Target, a lipocalin-like domain-containing protein from Chryseobacterium (possibly a single domain of it): MKKLFLSLAVFSAIVSCSDDDAAPEPTIIGTWKIGKSITYQTSTNKTITQEPNGCSVLNTMDFGEVDARLVGYAAKDDKCVEDFAVTTKYTYNPQTKKMILKDNVNISSTVIQLTKTNMIIEERMNIDMDGIDDIVTTYLTRVK

Starting nanobody, numbered sequentially along its chain: EVQLVESGGGLVQAGGSLRLSCVASGISSYRLFMAWYRQPPGNERDWVATIYGGGTYYADSVKGRFTVSRDNAKNTLYLQMNSLEPEDTATYYCWDRDTDIWGQGTLVTVSS

Modelled complex:
């Protein structure tokens, strides 16, 4: 009787673990609000944090199946209006987490965090033109 | 044909201001990654400022005095230069990273 209860408890734990692995993985597909960015300047060990402010708090990145669309907002006559939109083809490998913008192959991008509501993208680029790539980290939150 | 054309250079007294413009033609889209460089007489070309998306970045020698911005409707990059010093004397170039195209330059001379 006691050994049978122990076997049932172990069986229930095993079944629960197996059932939980069916949950779908988060996807980058969707619309993401662009939050802060942190730039690490490798040659000088300096860090710059830039927060969206004013109308730029409305900026979004929209990942479709093959297109990434960046929309930026600026103030005009005391209203926030669309200032620019850039659409580019992209690829994303979920195993390596590598993202490539096909219209700018010189940016090395990695999705270092992806949840249902949060994404962190790390980009390596020579932002201060010293010949050594800097690290730009961008924090995004899902809108839809 | 892709071209970048700088303008707005000239002679200015120390402590003065100038605004440089860089008009991009032959490209109809927003330029995501652009930069300003300068070449002082007899010296190598030095980085001044970068604009990448919504971010701006400056060399230490110009930080707080220079501001990079753009007007997407005019496809134009700007460099606002305030509190100019004689050491700012140089030919100023704009550069588009994606095309690797440079402008021909505009000369800024700052006299004491």
């Amino acid at each position: 009787m006691k050994k049978l209860f122990l076997s049932l408890a172990v069986f229930s734990a095993i079944v629960s673990c197996s059932d939980d692995d069916a949950a779908p993985e988060p996807t980058i597909i969707g619309t993401w609000k662009i939050g802060k960015s942190i730039t690490y300047q490798t040659s000088t060990n300096k860090t710059i944090t830039q927060e969206p402010n004013g109308c730029s708090v409305l900026n979004t990145m929209d990942f479709g199946e093959v297109d990434a669309r960046l929309v930026g907002y600026a103030a005009k006559d005391d209203k926030c209006v669309e200032d620019f939109a850039v659409t580019t083809k992209y690829t994303y490998n979920p195993q390596t987490k590598k993202m490539i913008l096909k219209d700018n192959v010189n940016i090395s991008s990695t999705v270092i965090q992806l949840t249902k509501t949060n994404m962190i993208i790390e980009e390596r680029m020579n932002i201060d033109m010293d010949g050594i790539d800097d690290i730009v980290t961008t924090y995004l939150t899902r809108v839809k | 044909e892709v071209q970048l054309v700088e303008s707005g250079g000239g002679l200015v007294q120390a402590g003065g201001s100038l605004r440089l413009s860089c008009v991009a033609s032959g490209i109809s889209s927003y330029r995501l990654f652009m930069a300003w460089y300068r070449q002082p007489p007899g010296n190598e070309r030095d980085w001044v400022a970068t604009i990448y998306g919504g971010g701006t970045y400056y060399a230490d020698s110009v930080k707080g005095r220079f501001t990079v911005s753009r007007d997407n409707a005019k496809n134009t990059l700007y460099l606002q230069m305030n509190s100019l010093e004689p050491e700012d004397t140089a030919t100023y170039y704009c550069w588009d990273r994606d095309t690797d195209i440079w402008g021909q330059g505009t000369l800024v001379t700052v006299s004491s």

All structures and changes in binding described here are computed predictions, not measurements.

## Step 1: G55F/D98Q

In the presence of G55F/D98Q, predicted binding appeared enhanced. In CDR2, G55 had only grazed target Q50, whereas the phenylalanine packed against target I34, S37 and Q50. In CDR3, Q98 kept the aspartate's contact with target N104 and added a hydrogen bond to its backbone. Either mutation could have helped, and the pair became the running best.

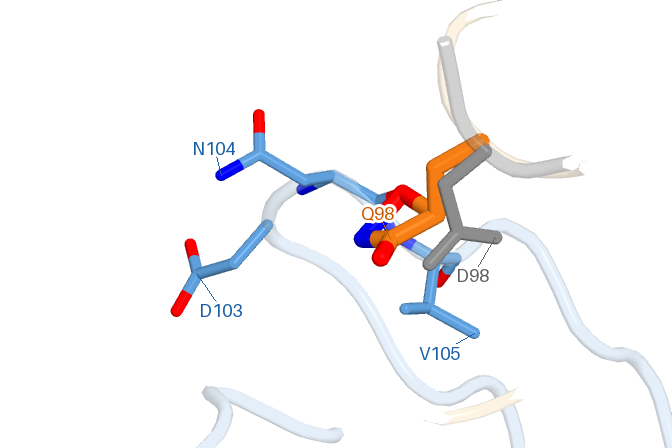
D98Q beside target D103, N104 and V105, with the old side chain gray, the new one orange and target residues blue. The close-ups each come from a single predicted structure, whose polar contacts are dashed; the description keeps to bonds found in a majority of the models.

## Step 2: Y57A/Q98L

Incorporating Y57A/Q98L was predicted to reduce affinity. Y57 in CDR2 had hydrogen-bonded to target T39 and packed against T39 and I127, but alanine scarcely reached I127. L98 gave up target N104 and met L70 instead, with the binder in a different pose. Both mutations removed hydrogen bonds, and neither was kept.

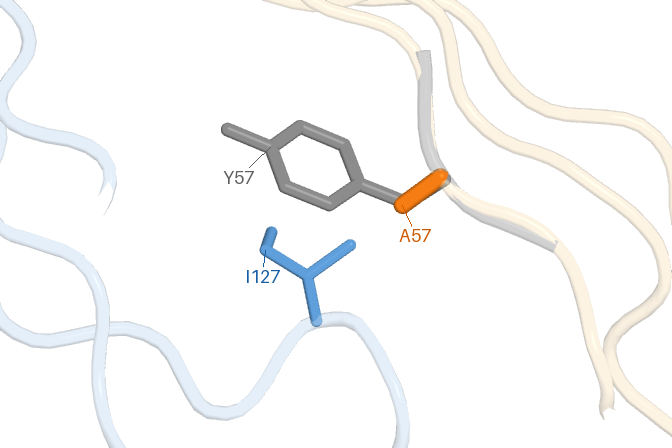
Y57A near target I127, with the old binder laid onto the new pose.

## Step 3: Y52W/F55Q

With Y52W/F55Q in place, the binder was expected to bind far more weakly. Y52 in CDR2 had hydrogen-bonded to target E123 and packed against I107, E123, M125 and I127. Tryptophan, larger and without a hydroxyl, retained only the packing on I107 and E123. Q55 made no lasting contact, so both positions lost ground and the pair was discarded.

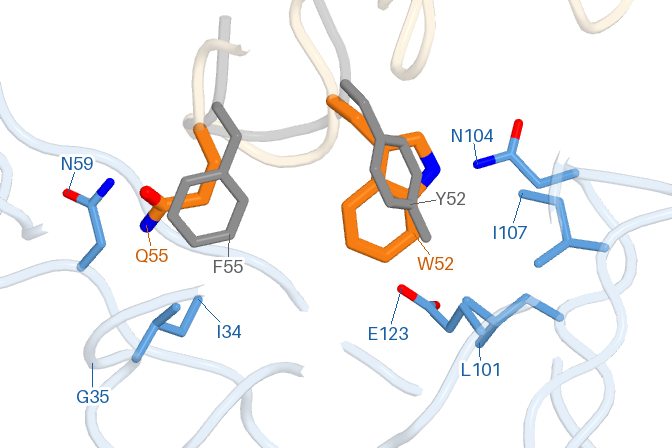
Y52W/F55Q with target I34, G35, N59, L101, N104, I107 and E123.

## Step 4: Y30R/Y52F

Predicted binding fell sharply in the presence of Y30R/Y52F. Y30 in CDR1 had rested on target F84 and V86, a greasy surface that may suit a charge poorly, and F52 lacked the hydroxyl for bonding to target E123. The variant could not be placed reliably, leaving these explanations tentative, and it was dropped.

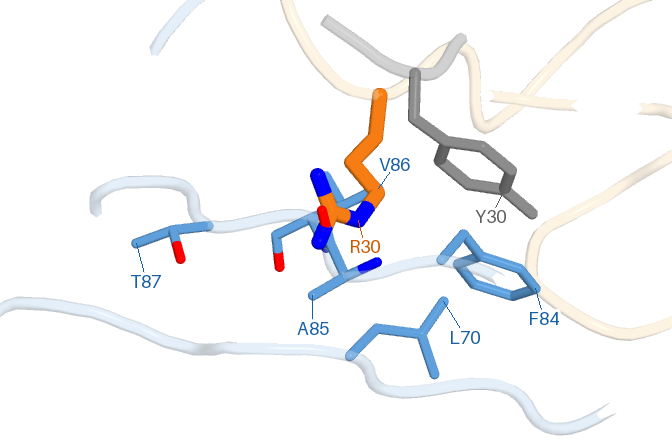
Y30R laid onto the earlier pose, near target L70 and F84 to T87.

## Step 5: Y52R

Incorporating Y52R lowered the computed affinity. Arginine formed a salt bridge with target E123 and still touched M125, but lost I107 and I127. Binder R97 picked up target I107, while binder F33 and Q98 lost their packing on target M129 and N104, respectively. Charge pairing apparently could not replace the fit of the tyrosine, so Y52 stayed.

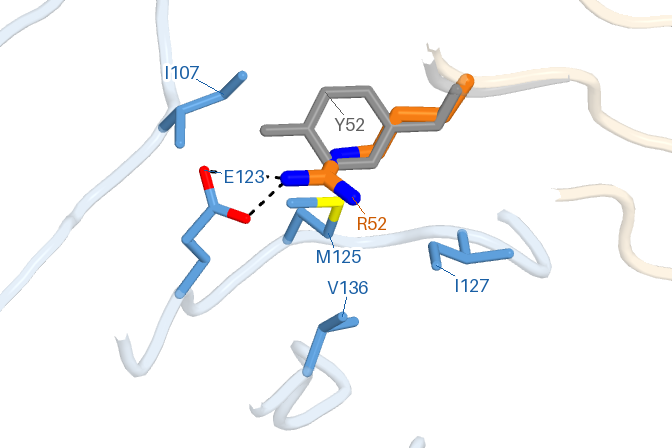
Y52R among target I107, E123, M125, I127 and V136.

## Step 6: G54E

With G54E in place, the binder was predicted to bind better. The CDR2 glycine had made no stable contact, whereas glutamate reached target N59, whose amide can donate a hydrogen bond to a carboxylate. Binder L32 also gained target N104, and binder Q98 bonded to the backbone of target D103, although binder Y52 lost target I107. The new polar contacts probably outweighed that loss, and this became the running best.

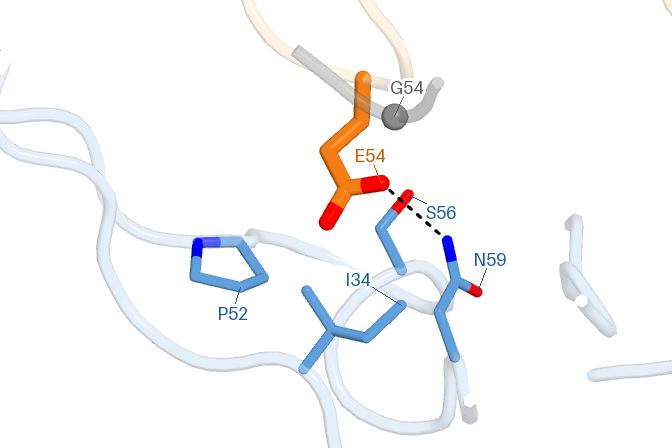
G54E near target I34, P52, S56 and N59.

## Step 7: Y52D/Y57L

In the presence of Y52D/Y57L, modelled binding appeared greatly diminished. Both tyrosines had packed on target I127, while hydrogen-bonding to target E123 and T39, respectively. Aspartate would bring a negative charge near E123, and leucine could not hydrogen-bond through its side chain. No dependable pose emerged to check this reasoning, and both tyrosines were retained.

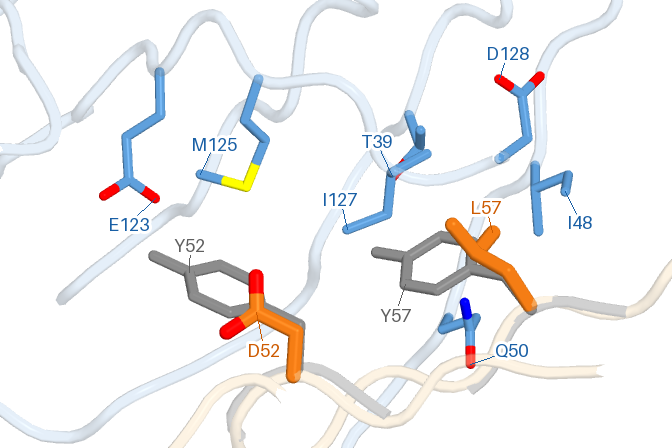
Y52D/Y57L laid onto the earlier pose, near target T39, E123 and I127.

## Step 8: E54I

Incorporating E54I was predicted to reduce affinity severely. Isoleucine traded the hydrogen bond to target N59 for packing on target P52, and the pose shifted. Together with the gain over glycine, this suggested that glutamate's polar tip mattered more than simply filling space. E54 remained.

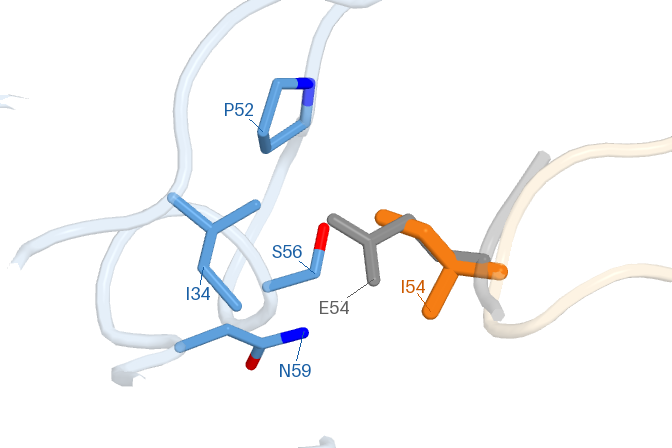
E54I near target I34, P52, S56 and N59.

## Step 9: Y30M/L32F

With Y30M/L32F in CDR1, the binder was expected to bind less well. Y30 had covered target L70, F84 and V86, but methionine only brushed V86 and T87. F32 contacted target L70, where leucine had touched N104. Binder F33 and R97 gained contacts with target I107 and N106, respectively, while binder Q98 lost target V105. Thinner coverage of the hydrophobic patch may explain the decline, and the pair was set aside.

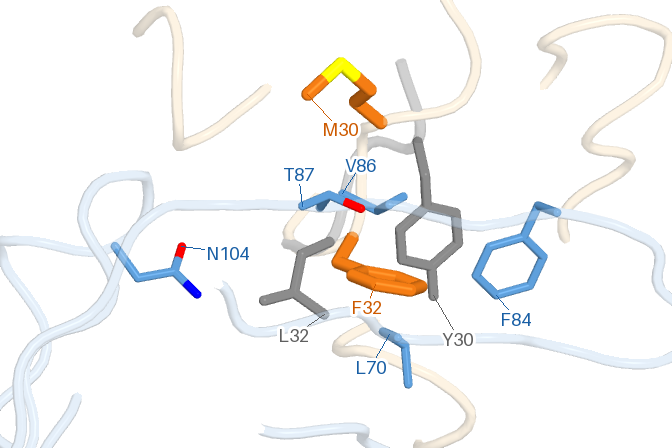
Y30M/L32F with target L70, F84, V86, T87 and N104.

## Step 10: Y30P/T50I

Computed binding appeared much weaker in the presence of Y30P/T50I. T50 in CDR2 had packed on target I127 and hydrogen-bonded to its backbone, a bond that isoleucine's side chain cannot make. Proline removed the ring lying over target L70, F84 and V86 and might have constrained CDR1. With no trustworthy pose, the cause stayed uncertain, and neither mutation was carried forward.

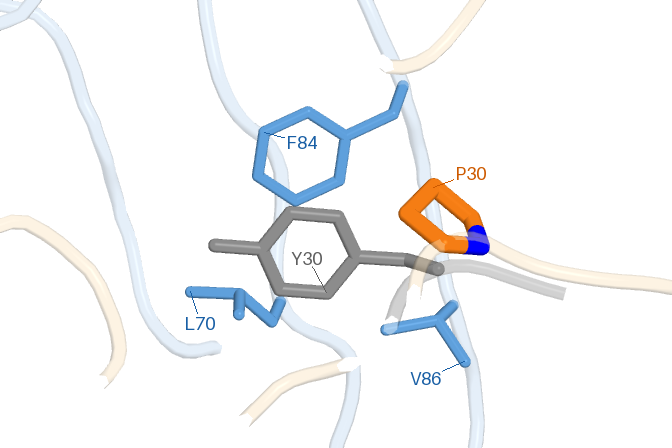
Y30P laid onto the earlier pose, near target L70, F84 and V86.

## Step 11: Y30G/Y57Q

Incorporating Y30G/Y57Q cut the predicted affinity steeply. Glycine offered no side chain to the patch around target F84, and glutamine, though able to hydrogen-bond, had no ring to lay against target T39 and I127. The complex could not be modelled with confidence, so the running best stood.

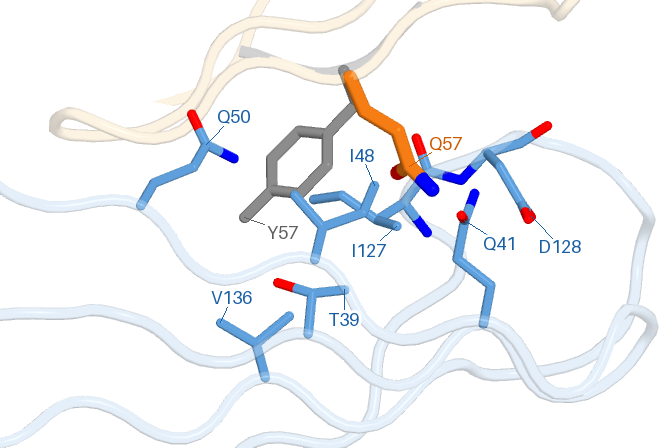
Y57Q laid onto the earlier pose, near target T39, Q50 and I127.

## Step 12: Y30T/F55N

With Y30T/F55N in place, the binder was predicted to bind more tightly. The smaller T30 touched only target F84, but binder L32 left target N104 and took over L70, F84 and V86. N55 replaced the phenylalanine's packing on target S37 with a hydrogen bond and stayed against Q50. Binder F33 lost target M129, and binder Q98 lost target V105.

Position 30 thus seemed not to need a ring when a neighbor covered the patch. The two mutations could not be credited separately, and together they became the running best.

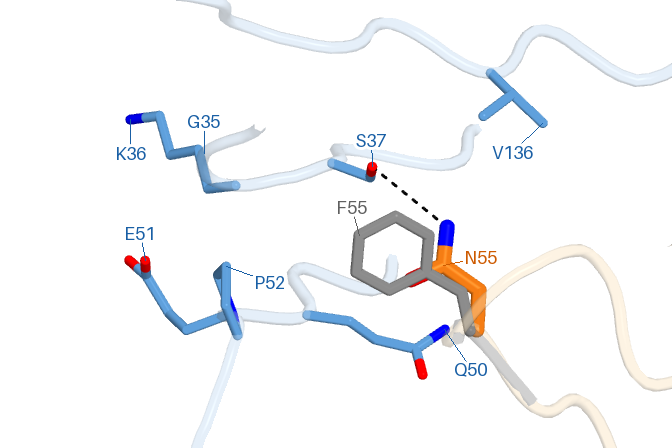
F55N near target S37, Q50 and their neighbors.

## Step 13: Y57A

In the presence of Y57A alone, predicted binding appeared drastically diminished, and no reliable pose was found. Alanine removed both the hydroxyl that bonded to target T39 and the ring that packed on T39 and I127. Unlike step 2, this isolated the tyrosine's importance, and Y57 was kept.

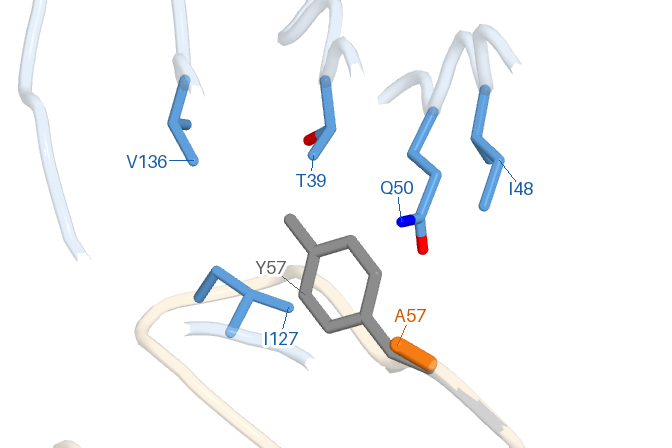
Y57A laid onto the earlier pose, near target T39, I48, Q50, I127 and V136.

## Step 14: F33D/R97L

Incorporating F33D/R97L was predicted to weaken binding greatly. F33 in CDR1 had packed on hydrophobic target I107, M125 and I127, whereas aspartate found no stable partner. In CDR3, R97 had bonded to the backbone of target N106, and L97 still bonded to N106 through its own backbone.

The pose shifted, giving binder Y52 and N55 extra contacts but pulling binder T30 and L32 off target F84, and L32 off L70 too. Swapping a ring for a charge was the likelier cause, though it was not tested alone. The pair was rejected.

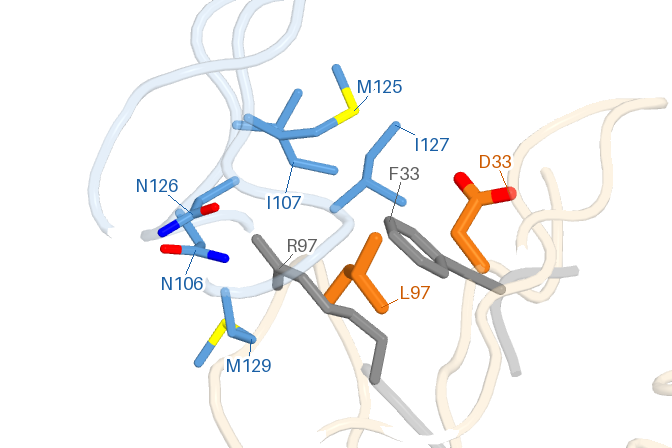
F33D/R97L with target N106, I107, M125, N126, I127 and M129.

## Step 15: N55S/T56F

With N55S/T56F in CDR2, the binder was expected to bind more weakly. Serine preserved the hydrogen bond to target S37 but lost the packing on Q50. F56, like threonine, bonded to target Q50 through its backbone, and its ring added no contact. Binder E54 lost target S56 and N59, and binder K63 came near the like-charged target K46. These changes may together explain the drop, and the running best was unchanged.

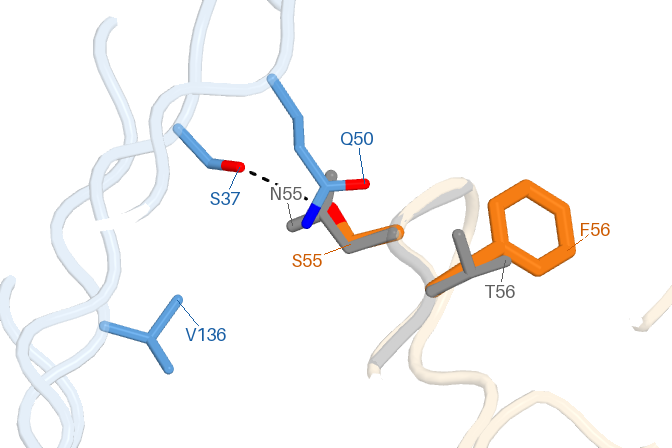
N55S/T56F beside target S37, Q50 and V136.

## Step 16: T56Q/Y57F

In the presence of T56Q/Y57F, modelled binding appeared diminished. Q56 maintained the backbone bond to target Q50. F57 still packed on target T39 and I127 but lacked the hydrogen bond to T39, and binder F33 lost target I127. This hinted that the hydroxyl mattered, although T56Q may have contributed. Neither mutation was kept.

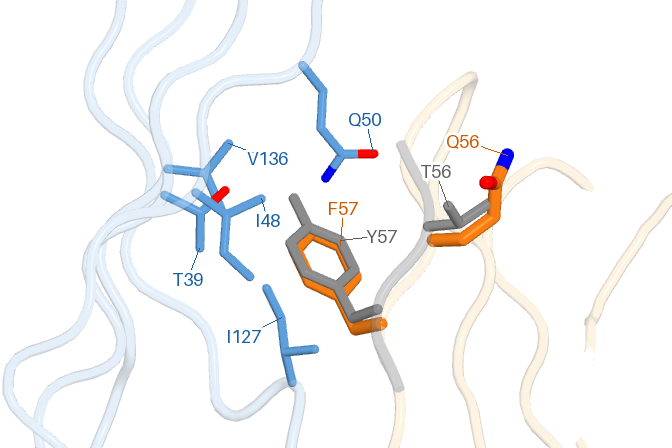
T56Q/Y57F with target T39, I48, Q50, I127 and V136.

## The resulting design

The best design overall came from step 12 and differed from the start by Y30T/G54E/G55N/D98Q. It was predicted to bind far better, with a confidently modelled interface.

Final sequence: EVQLVESGGGLVQAGGSLRLSCVASGISSTRLFMAWYRQPPGNERDWVATIYGENTYYADSVKGRFTVSRDNAKNTLYLQMNSLEPEDTATYYCWDRQTDIWGQGTLVTVSS

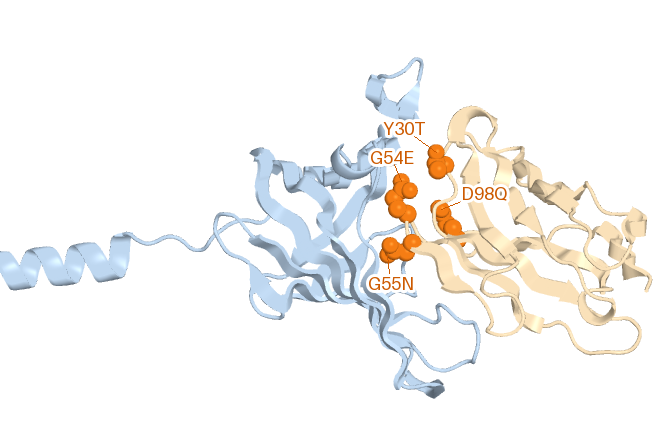
The final complex, with the target pale blue, the binder pale orange and side chains that differ from the start as orange spheres.

The predictions favored aromatic side chains around target I107, M125 and I127, supplied by binder F33, Y52 and Y57, with the tyrosines also bonding to target E123 and T39. Binder T50 held the backbone of target I127, while binder Y37, W47 and W95, never varied, packed on target M129. The patch at target L70, F84 and V86 seemed to want hydrophobic cover, which binder L32 provided beside a small T30.

Around this core, the favored residues were polar: binder E54 for target N59, binder N55 for target S37 and Q50, and binder Q98 near target D103. The predictions argued against replacing either Y52 or Y57, even with another aromatic, against a charge in place of F33, and against trading the hydrogen bond of E54 for hydrophobic bulk.